The most distinctive residue of this site is an arginine on a target helix, where parts of the starting binder's helices and long loop converge. The target is a phage related protein from Neptunomonas (possibly a single domain of it), and the binder is a 66-residue, three-helix minibinder.

Target sequence: MKNNYQWLSDMLGKPWRAYATGENVEGVEAWDCWGVVVHAFYQLHGVALDRHLDIPTKSPRSFVRVVAQEITSGHWRQISHQKHGCVVLLATATRFHHIGIWLDINGGRLLHSTEGVGVALDSSAHLSNYNLVEYWEYVG

Starting binder: QLSAVERRLIHLAEQMLFDDDDPDYPNDPDDIDEIFDEFMAYAPGGSPSARRAIREIYDEARRRRQ

Predicted complex (target, then binder):
């Protein structure tokens, strides 16, 4: 599958909305943090990740359940460094609460959607805002 | 001894049972017995170290609620 990155250009700057995976609601397309990862995985790898729409992602316990279900599925392996198309799991203090995907563009960028900010690409310097950063790669 | 998945799962169980409420997005009232059963199901019988760690976390959560 060739990536021309038009899909990325189309989503940058879109707002954040809990449980959103790119749906237009009243004319507004929006994305939560997992929704961005799901879309990017389809575009980069041709993989349809579970959207977990029955688990709201905005509460701390809902996020934990999504991550626990994914990492115990057998489809993921933790890796020690950034890799194009890997998932980045993020924590402040000891609380994992955010997730994005790493793209090997412009020296490496985190693609993610954050409440109040929306869909953005951030440099590796952005990762220094978190106490814990983990990289996970999909293995089938 | 513990895999990367097991280490992350143990941490997530701890986070689930001891995380402070977010005022804007509060957790539902916790049922620690249900949470424990859920995490034990994620860590099936080939992971005795992970299951023991999750039980220790649950025992502490139970003690604090007494």
């Amino acid at each position: 599958m060739k990536n021309n990155y038009q899909w990325l250009s189309d989503m940058l700057g879109k707002p954040w909305r809990a449980y959103a995976t790119g749906e237009n609601v009243e004319g507004v397309e929006a994305w939560d943090c997992w929704g961005v990862v799901v879309h990017a995985f389809y575009q980069l790898h041709g993989v349809a990740l579970d959207r977990h729409l029955d688990i709201p992602t905005k509460s701390p316990r809902s996020f934990v359940r999504v991550v626990a279900q994914e990492i115990t599925s057998g489809h993921w392996r933790q890796i020690s460094h950034q890799k194009h198309g890997c998932v980045v799991l993020l924590a402040t203090a000891t609380r994992f609460h955010h997730i994005g995907i790493w793209l090997d563009i412009n020296g490496g960028r985190l693609l993610h959607s954050t409440e109040g900010v929306g869909v953005a690409l951030d440099s590796s310097a952005h990762l220094s805002n978190y106490n814990l950063v983990e990289y996970w790669e999909y293995v089938g | 001894q513990l895999s990367a998945v097991e280490r992350r799962l143990i941490h997530l169980a701890e986070q689930m049972l001891f995380d402070d409420d977010d005022p804007d997005y509060p957790n539902d009232p916790d049922d620690i017995d249900e949470i424990f059963d859920e995490f034990m199901a994620y860590a099936p019988g080939g992971s005795p170290s992970a299951r023991r760690a999750i039980r220790e976390i649950y025992d502490e959560a139970r003690r604090r609620r007494q």

Every structure and outcome here is a computed estimate, and none has been measured. Mutations are always in the binder, and each design is compared with the running best, initially the starting binder.

## Design 1: A4N+R8Q+L12M+D30M

Per the model, A4N+R8Q+L12M+D30M probably lowers affinity greatly. In the starting binder's first helix, A4 touches target Q78, R8 forms a salt bridge with target E134, and L12 rests on target V64, V67 and A68. Binder D30, in helix 2, pairs with target R61. The variant has no reliable predicted placement. Giving up the charge pairs could contribute, but no single mutation can be blamed.

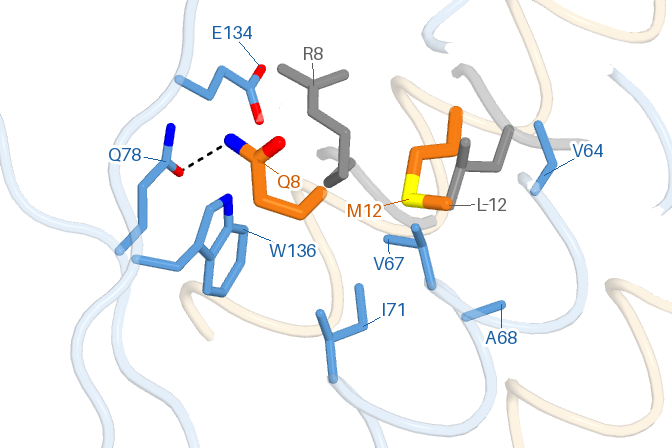
R8Q and L12M, with old side chains in gray, new ones in orange and target residues, including V64, I71, E134 and W136, in blue. These views use one predicted model apiece and draw its polar contacts as dashes; the text goes by what most predictions agree on, which may be fewer bonds.

## Design 2: L12W

Under L12W, interaction with the target is expected to be strongly disfavoured. The binder's leucine sits against a hydrophobic patch made of target V64, V67 and A68. With tryptophan there, the model cannot settle on a complex. The indole is probably too bulky for that space, despite being largely nonpolar.

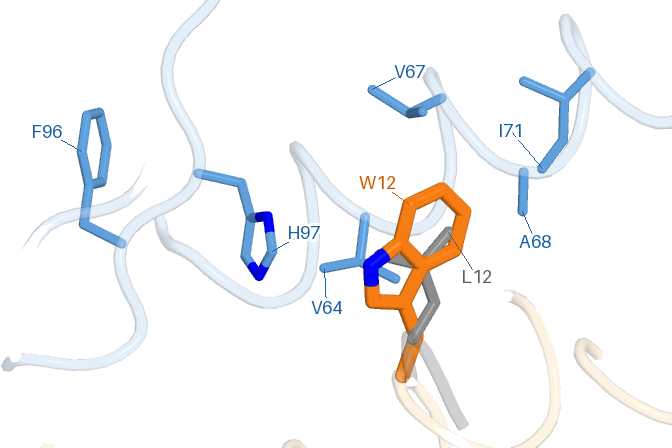
L12W with target V64, V67, A68, I71, F96 and H97.

## Design 3: Y42H

Following Y42H, predicted binding is sharply reduced. Binder Y42, in helix 2, lies against target A68 and Q69, and the histidine variant has no dependable bound position. Histidine's smaller, more polar ring may be a poor cover for the target alanine's methyl group.

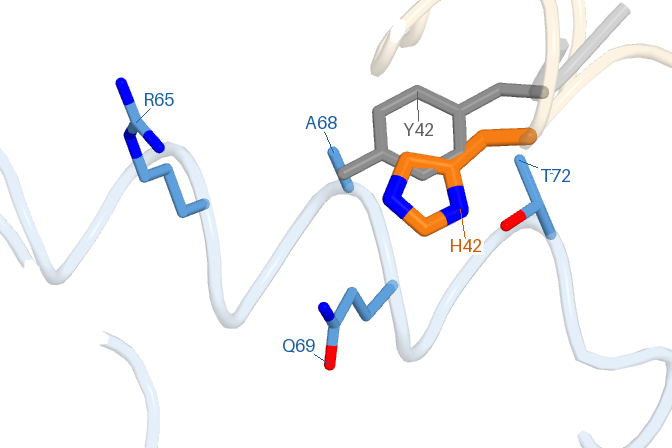
Y42H with target R65, A68, Q69 and T72.

## Design 4: A4I+Q15K+N27H+D28E

The change is A4I+Q15K+N27H+D28E, and the modelled hold on the target is far looser. Binder Q15, in helix 1, originally hydrogen bonds to the backbone of target F96. Binder A4 touches target Q78, and loop residues N27 and D28 meet target R61. No trustworthy complex emerges afterwards. A lysine beside target R95 could be repelled, although this design does not isolate that effect.

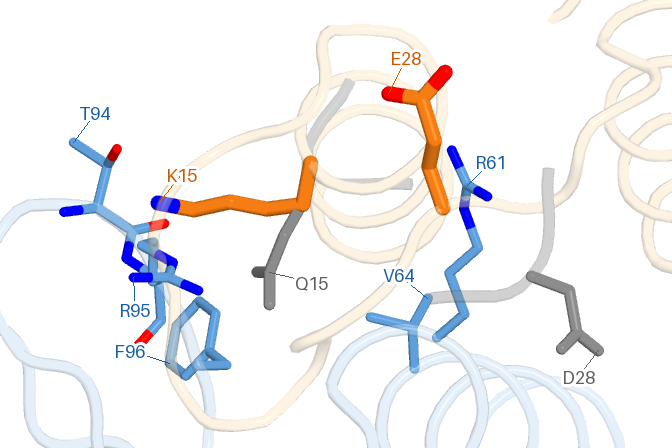
Q15K and D28E laid onto the earlier design's pose, with target R61, V64, T94, R95 and F96.

## Design 5: N27F+D28F+E38N+F39M

The predicted effect of N27F+D28F+E38N+F39M on binding is strongly negative. The binder's loop residues beside target R61 become aromatic. In helix 2, it loses the charge that pairs with target R65 and the ring that touches target A68. The variant cannot be placed with any certainty. Removing acids near target arginines is one plausible cost among several.

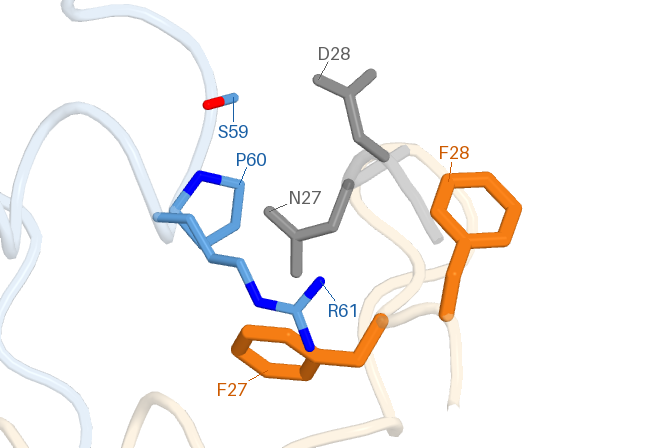
N27F and D28F superimposed on the earlier design's pose, with target S59, P60 and R61.

## Design 6: F39T

Introduce F39T and what you get is a steep decline in predicted binding. Binder F39 leans on target A68, and replacing it alone is enough to leave the complex uncertain. A small, polar threonine presumably cannot fill the space the ring leaves.

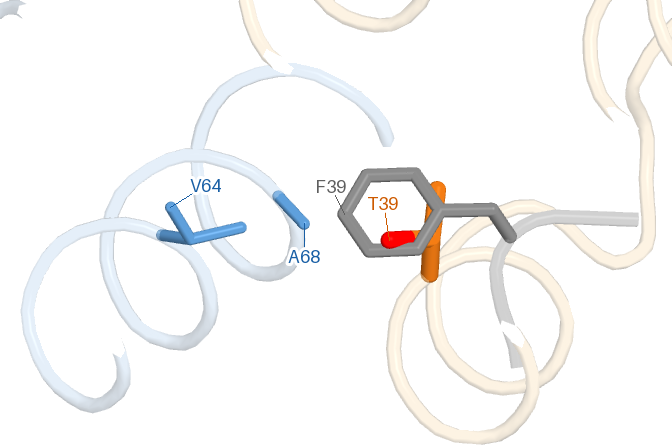
F39T with target V64 and A68.

## Design 7: Y42L

Per the model, Y42L probably boosts affinity for the target. Leucine keeps the tyrosine's contacts with target A68 and Q69. Elsewhere, binder L12 now reaches target F96, and the backbone of binder Y25 hydrogen bonds to target R61, which binder N27 no longer touches. Taken with the histidine result, this suggests that position 42 prefers a compact, nonpolar side chain. Y42L is carried forward as the running best.

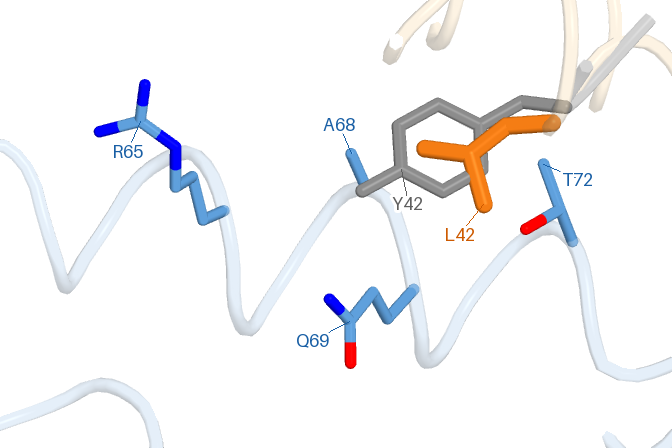
Y42L with target R65, A68, Q69 and T72.

## Design 8: Y25E

Under Y25E, interaction with the target is predicted to be essentially unaffected. This binder loop position loses its backbone hydrogen bond to target R61, and the glutamate finds no lasting partner. Neither that bond nor the ring seems essential. The mutation is not kept.

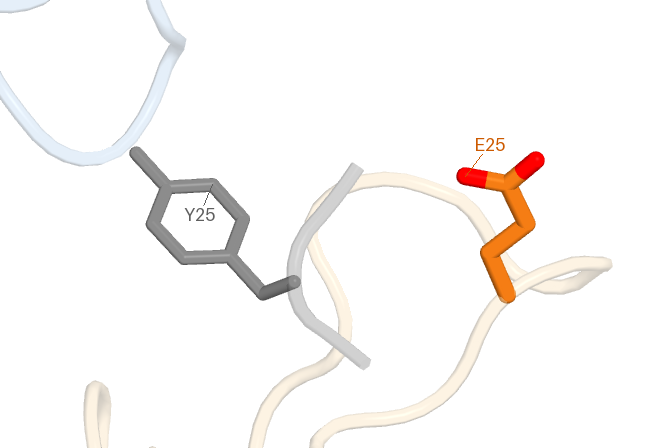
Y25E, with the old binder laid onto the new pose and no target residue near enough to draw.

## Design 9: F39I

Following F39I, computed binding is greatly reduced. The ring against target A68 is gone, and the model finds no convincing arrangement. Since both isoleucine and threonine fare badly, hydrophobicity alone appears insufficient. Both are smaller than phenylalanine and branched at the beta carbon, so the cost could lie in packing or in the stability of helix 2.

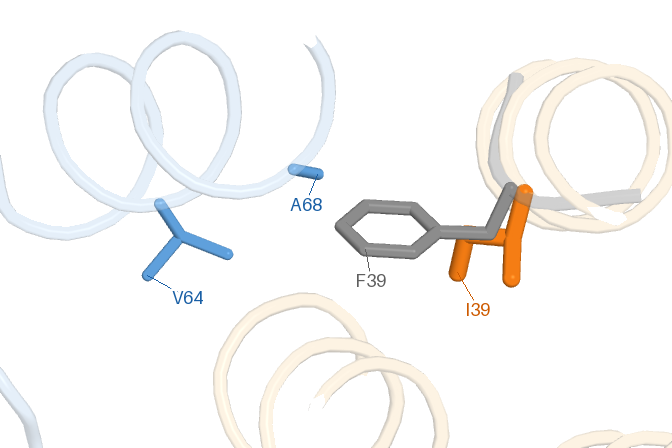
F39I with target V64 and A68.

## Design 10: H11S+M16E+P26W+E38W

With H11S+M16E+P26W+E38W, the binder's predicted hold is looser. In helix 1, binder H11 hydrogen bonds to the backbone of target T94 and touches target F96, while serine does neither. Binder E16 gains a salt bridge to target R61 but loses methionine's contact with target R65. Binder W38 spreads over target R65, A68 and Q69 at the expense of a salt bridge, and W26 in the loop makes no stable contact. The gains apparently do not cover the losses.

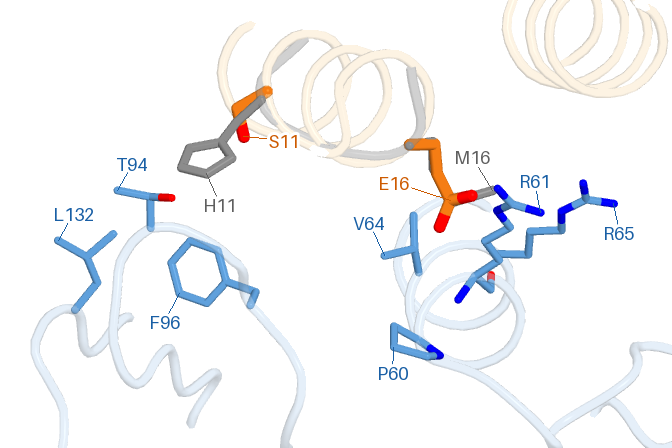
M16E and H11S with target residues including R61, V64, R65, T94 and F96.

## Design 11: R8M+Q15D+E38Q+L42Y

The modelled effect of R8M+Q15D+E38Q+L42Y on binding is strongly negative. Binder M8 still touches target I71, F96 and W136, but the salt bridge to target E134 passes to binder R7. Binder D15 trades the hydrogen bond to target F96 for a salt bridge with target R95, and binder Q38 holds target R65 by a hydrogen bond instead of a charge pair. L42Y also undoes the earlier gain, so the causes cannot be separated.

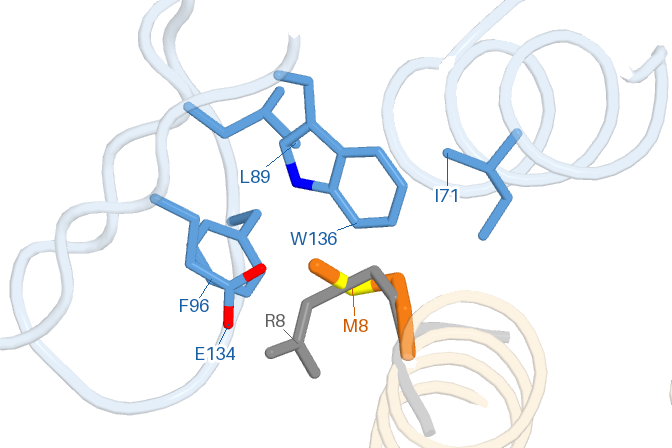
R8M with target I71, L89, F96, E134 and W136.

## Design 12: L12E

Introduce L12E and you get a large decline in expected binding. In the running best, L12 nestles among target V64, V67, A68 and F96, whereas the glutamate variant yields no credible complex. Burying a carboxylate there would probably strip away its water without supplying a countercharge.

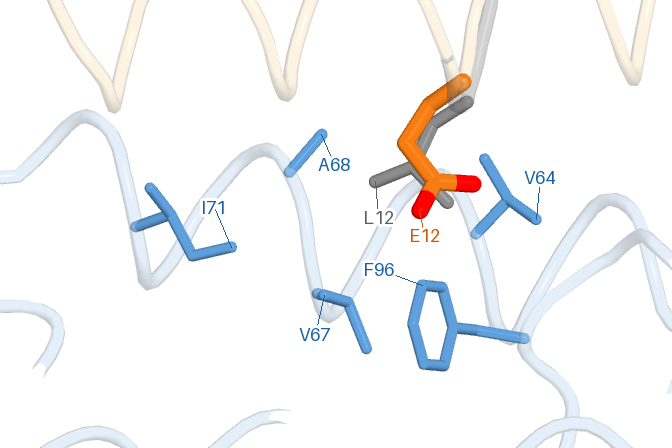
L12E with target V64, V67, A68, I71 and F96.

## Design 13: A13L

Per the model, A13L probably lowers affinity. Neither side chain at this helix 1 position makes consistent contact with the target. In the binder's loop, D24 gains hydrogen bonds to target S59 and R61, while binder Y25 loses its bond to that arginine. The effect looks indirect, and the contacts do not explain it.

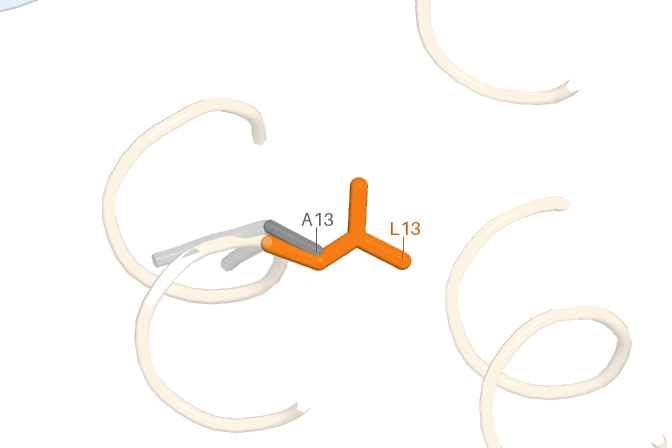
A13L, with no target residue close enough to show.

## Design 14: R8K

Under R8K, interaction is predicted to be strongly disfavoured. Lysine keeps the salt bridge with target E134 and still touches target I71 and W136, but loses target L89 and F96. The binder shifts, and its H11 gives up the hydrogen bond to target T94, which binder Q15 takes over. Preserving the charge is apparently not enough to preserve the fit.

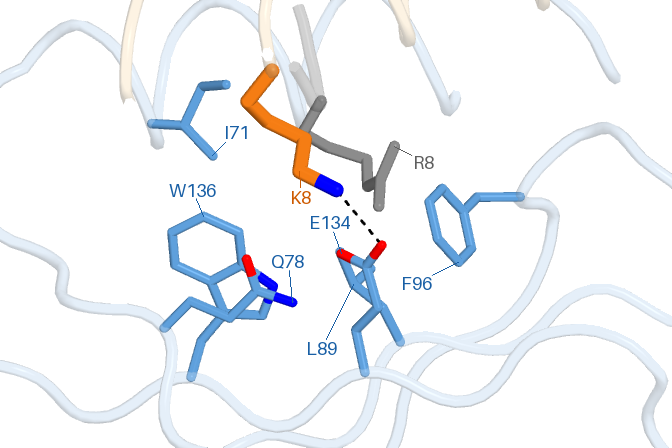
R8K with target I71, Q78, L89, F96, E134 and W136.

## Design 15: R8T

Following R8T, predicted binding is enhanced. Threonine sits against target I71 and W136 and replaces the salt bridge to target E134 with a hydrogen bond. Like lysine, it loses target L89 and F96, so that loss alone cannot explain the lysine result. A short side chain offering both a methyl and a hydroxyl may suit this mixed surface, with less flexibility to lose on binding. Binder Y25 also lets go of target R61. R8T joins Y42L in the running best.

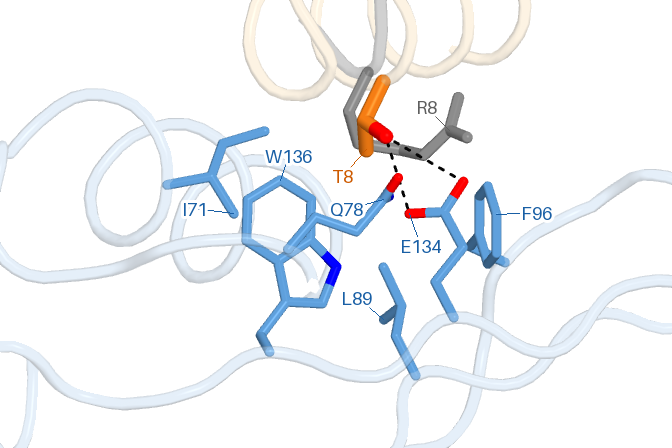
R8T with target I71, Q78, L89, F96, E134 and W136.

## Design 16: L12D+D19E+D20Q+D28R

The change is L12D+D19E+D20Q+D28R, and the computed hold is far looser. In the running best's loop, D19 pairs with target R61 and R95, while D20 and D28 have no persistent target partners. The variant's placement is unresolved. By analogy with L12E, an aspartate facing the hydrophobic patch is the likeliest cause, but the loop mutations may contribute.

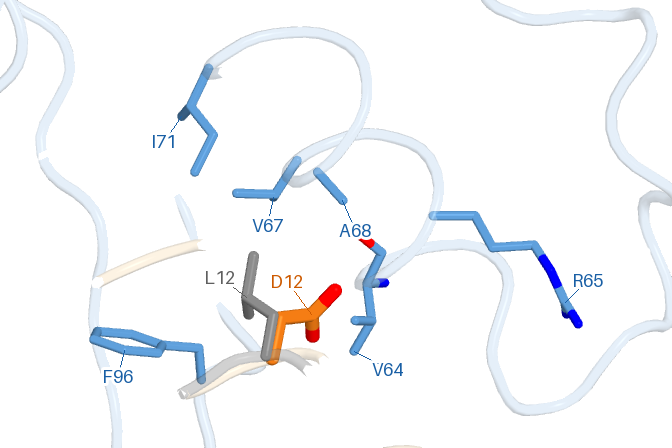
L12D laid onto the earlier design's pose, with target residues including V64, V67, A68 and F96.

## Design 17: V5A+M16Y+D20P+R51K

The expected effect of V5A+M16Y+D20P+R51K on binding is negative. Early in helix 1, binder V5 touches target I71, T72 and W136, whereas alanine reaches only the tryptophan. Binder Y16 adds hydrogen bonds to target R61 but loses target R65. Binder positions 20 (loop) and 51 (helix 3) have no regular target contact before or after. Thinner packing along helix 1 is a reasonable, unproven explanation.

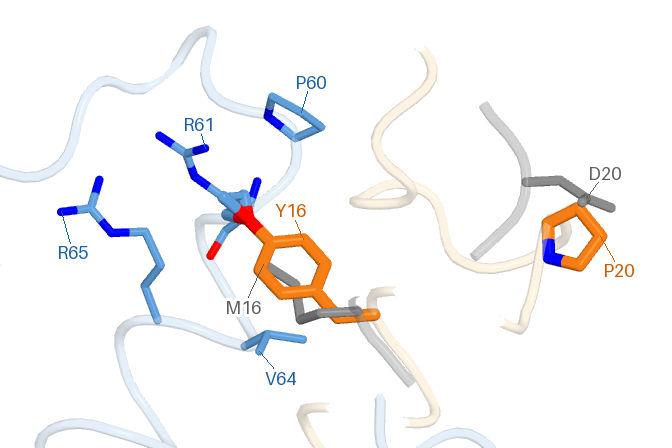
M16Y and D20P with target P60, R61, V64 and R65.

## Design 18: Y25G+N27L+I35V+I57L

Introduce Y25G+N27L+I35V+I57L and what you get is an improvement in predicted binding. Where binder Y25 only grazes target K58, G25 makes a backbone hydrogen bond to target R61. Binder L27 now lies against that arginine, binder D22 gains a salt bridge to it, and binder Q15 regains target V64. In the binder's second and third helices, V35 merely brushes target R65 and L57 stays out of the interface. Glycine may let the loop close around the arginine, though no mutation is tested alone. All four are carried forward.

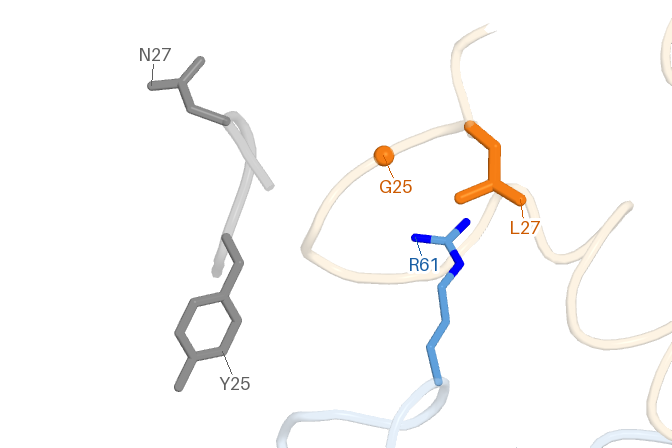
Y25G and N27L with target R61, the old binder laid onto the new pose.

## The overall best and what the target wants

The best is design 18, which carries R8T+Y25G+N27L+I35V+Y42L+I57L relative to the start. It is predicted to bind far better than the starting binder, and its interface is modelled with confidence.

Final binder: QLSAVERTLIHLAEQMLFDDDDPDGPLDPDDIDEVFDEFMALAPGGSPSARRAIRELYDEARRRRQ

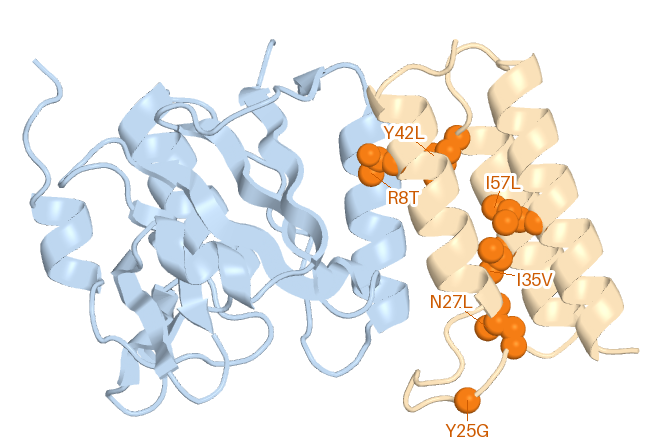
The whole final complex, with the target in pale blue, the binder in pale orange and side chains that differ from the start as orange spheres.

The predictions favour a closely fitted hydrophobic centre. That means leucine at binder position 12 against target V64, V67, A68 and F96, phenylalanine at 39 against target A68, and leucine at 42 along target A68, Q69 and T72. At binder position 8, they prefer threonine, which touches target I71 and W136 and hydrogen bonds to target E134. Single mutations support each of these choices.

Evidence for the rim comes from combined mutations and is less certain. It favours keeping binder V5 and M16 for packing, H11 and Q15 for hydrogen bonds to the target backbone, and E38 opposite target R65. It also favours a binder loop that meets target R61 with an acid (D22), a backbone hydrogen bond (G25) and a nonpolar side chain (L27), while binder D19 pairs with target R95.

In the binder, the predictions argue against an acid or a very large ring at 12, smaller beta-branched residues at 39, histidine at 42 and leucine at 13. They also disfavour lysine at 8, however conservative that swap looks.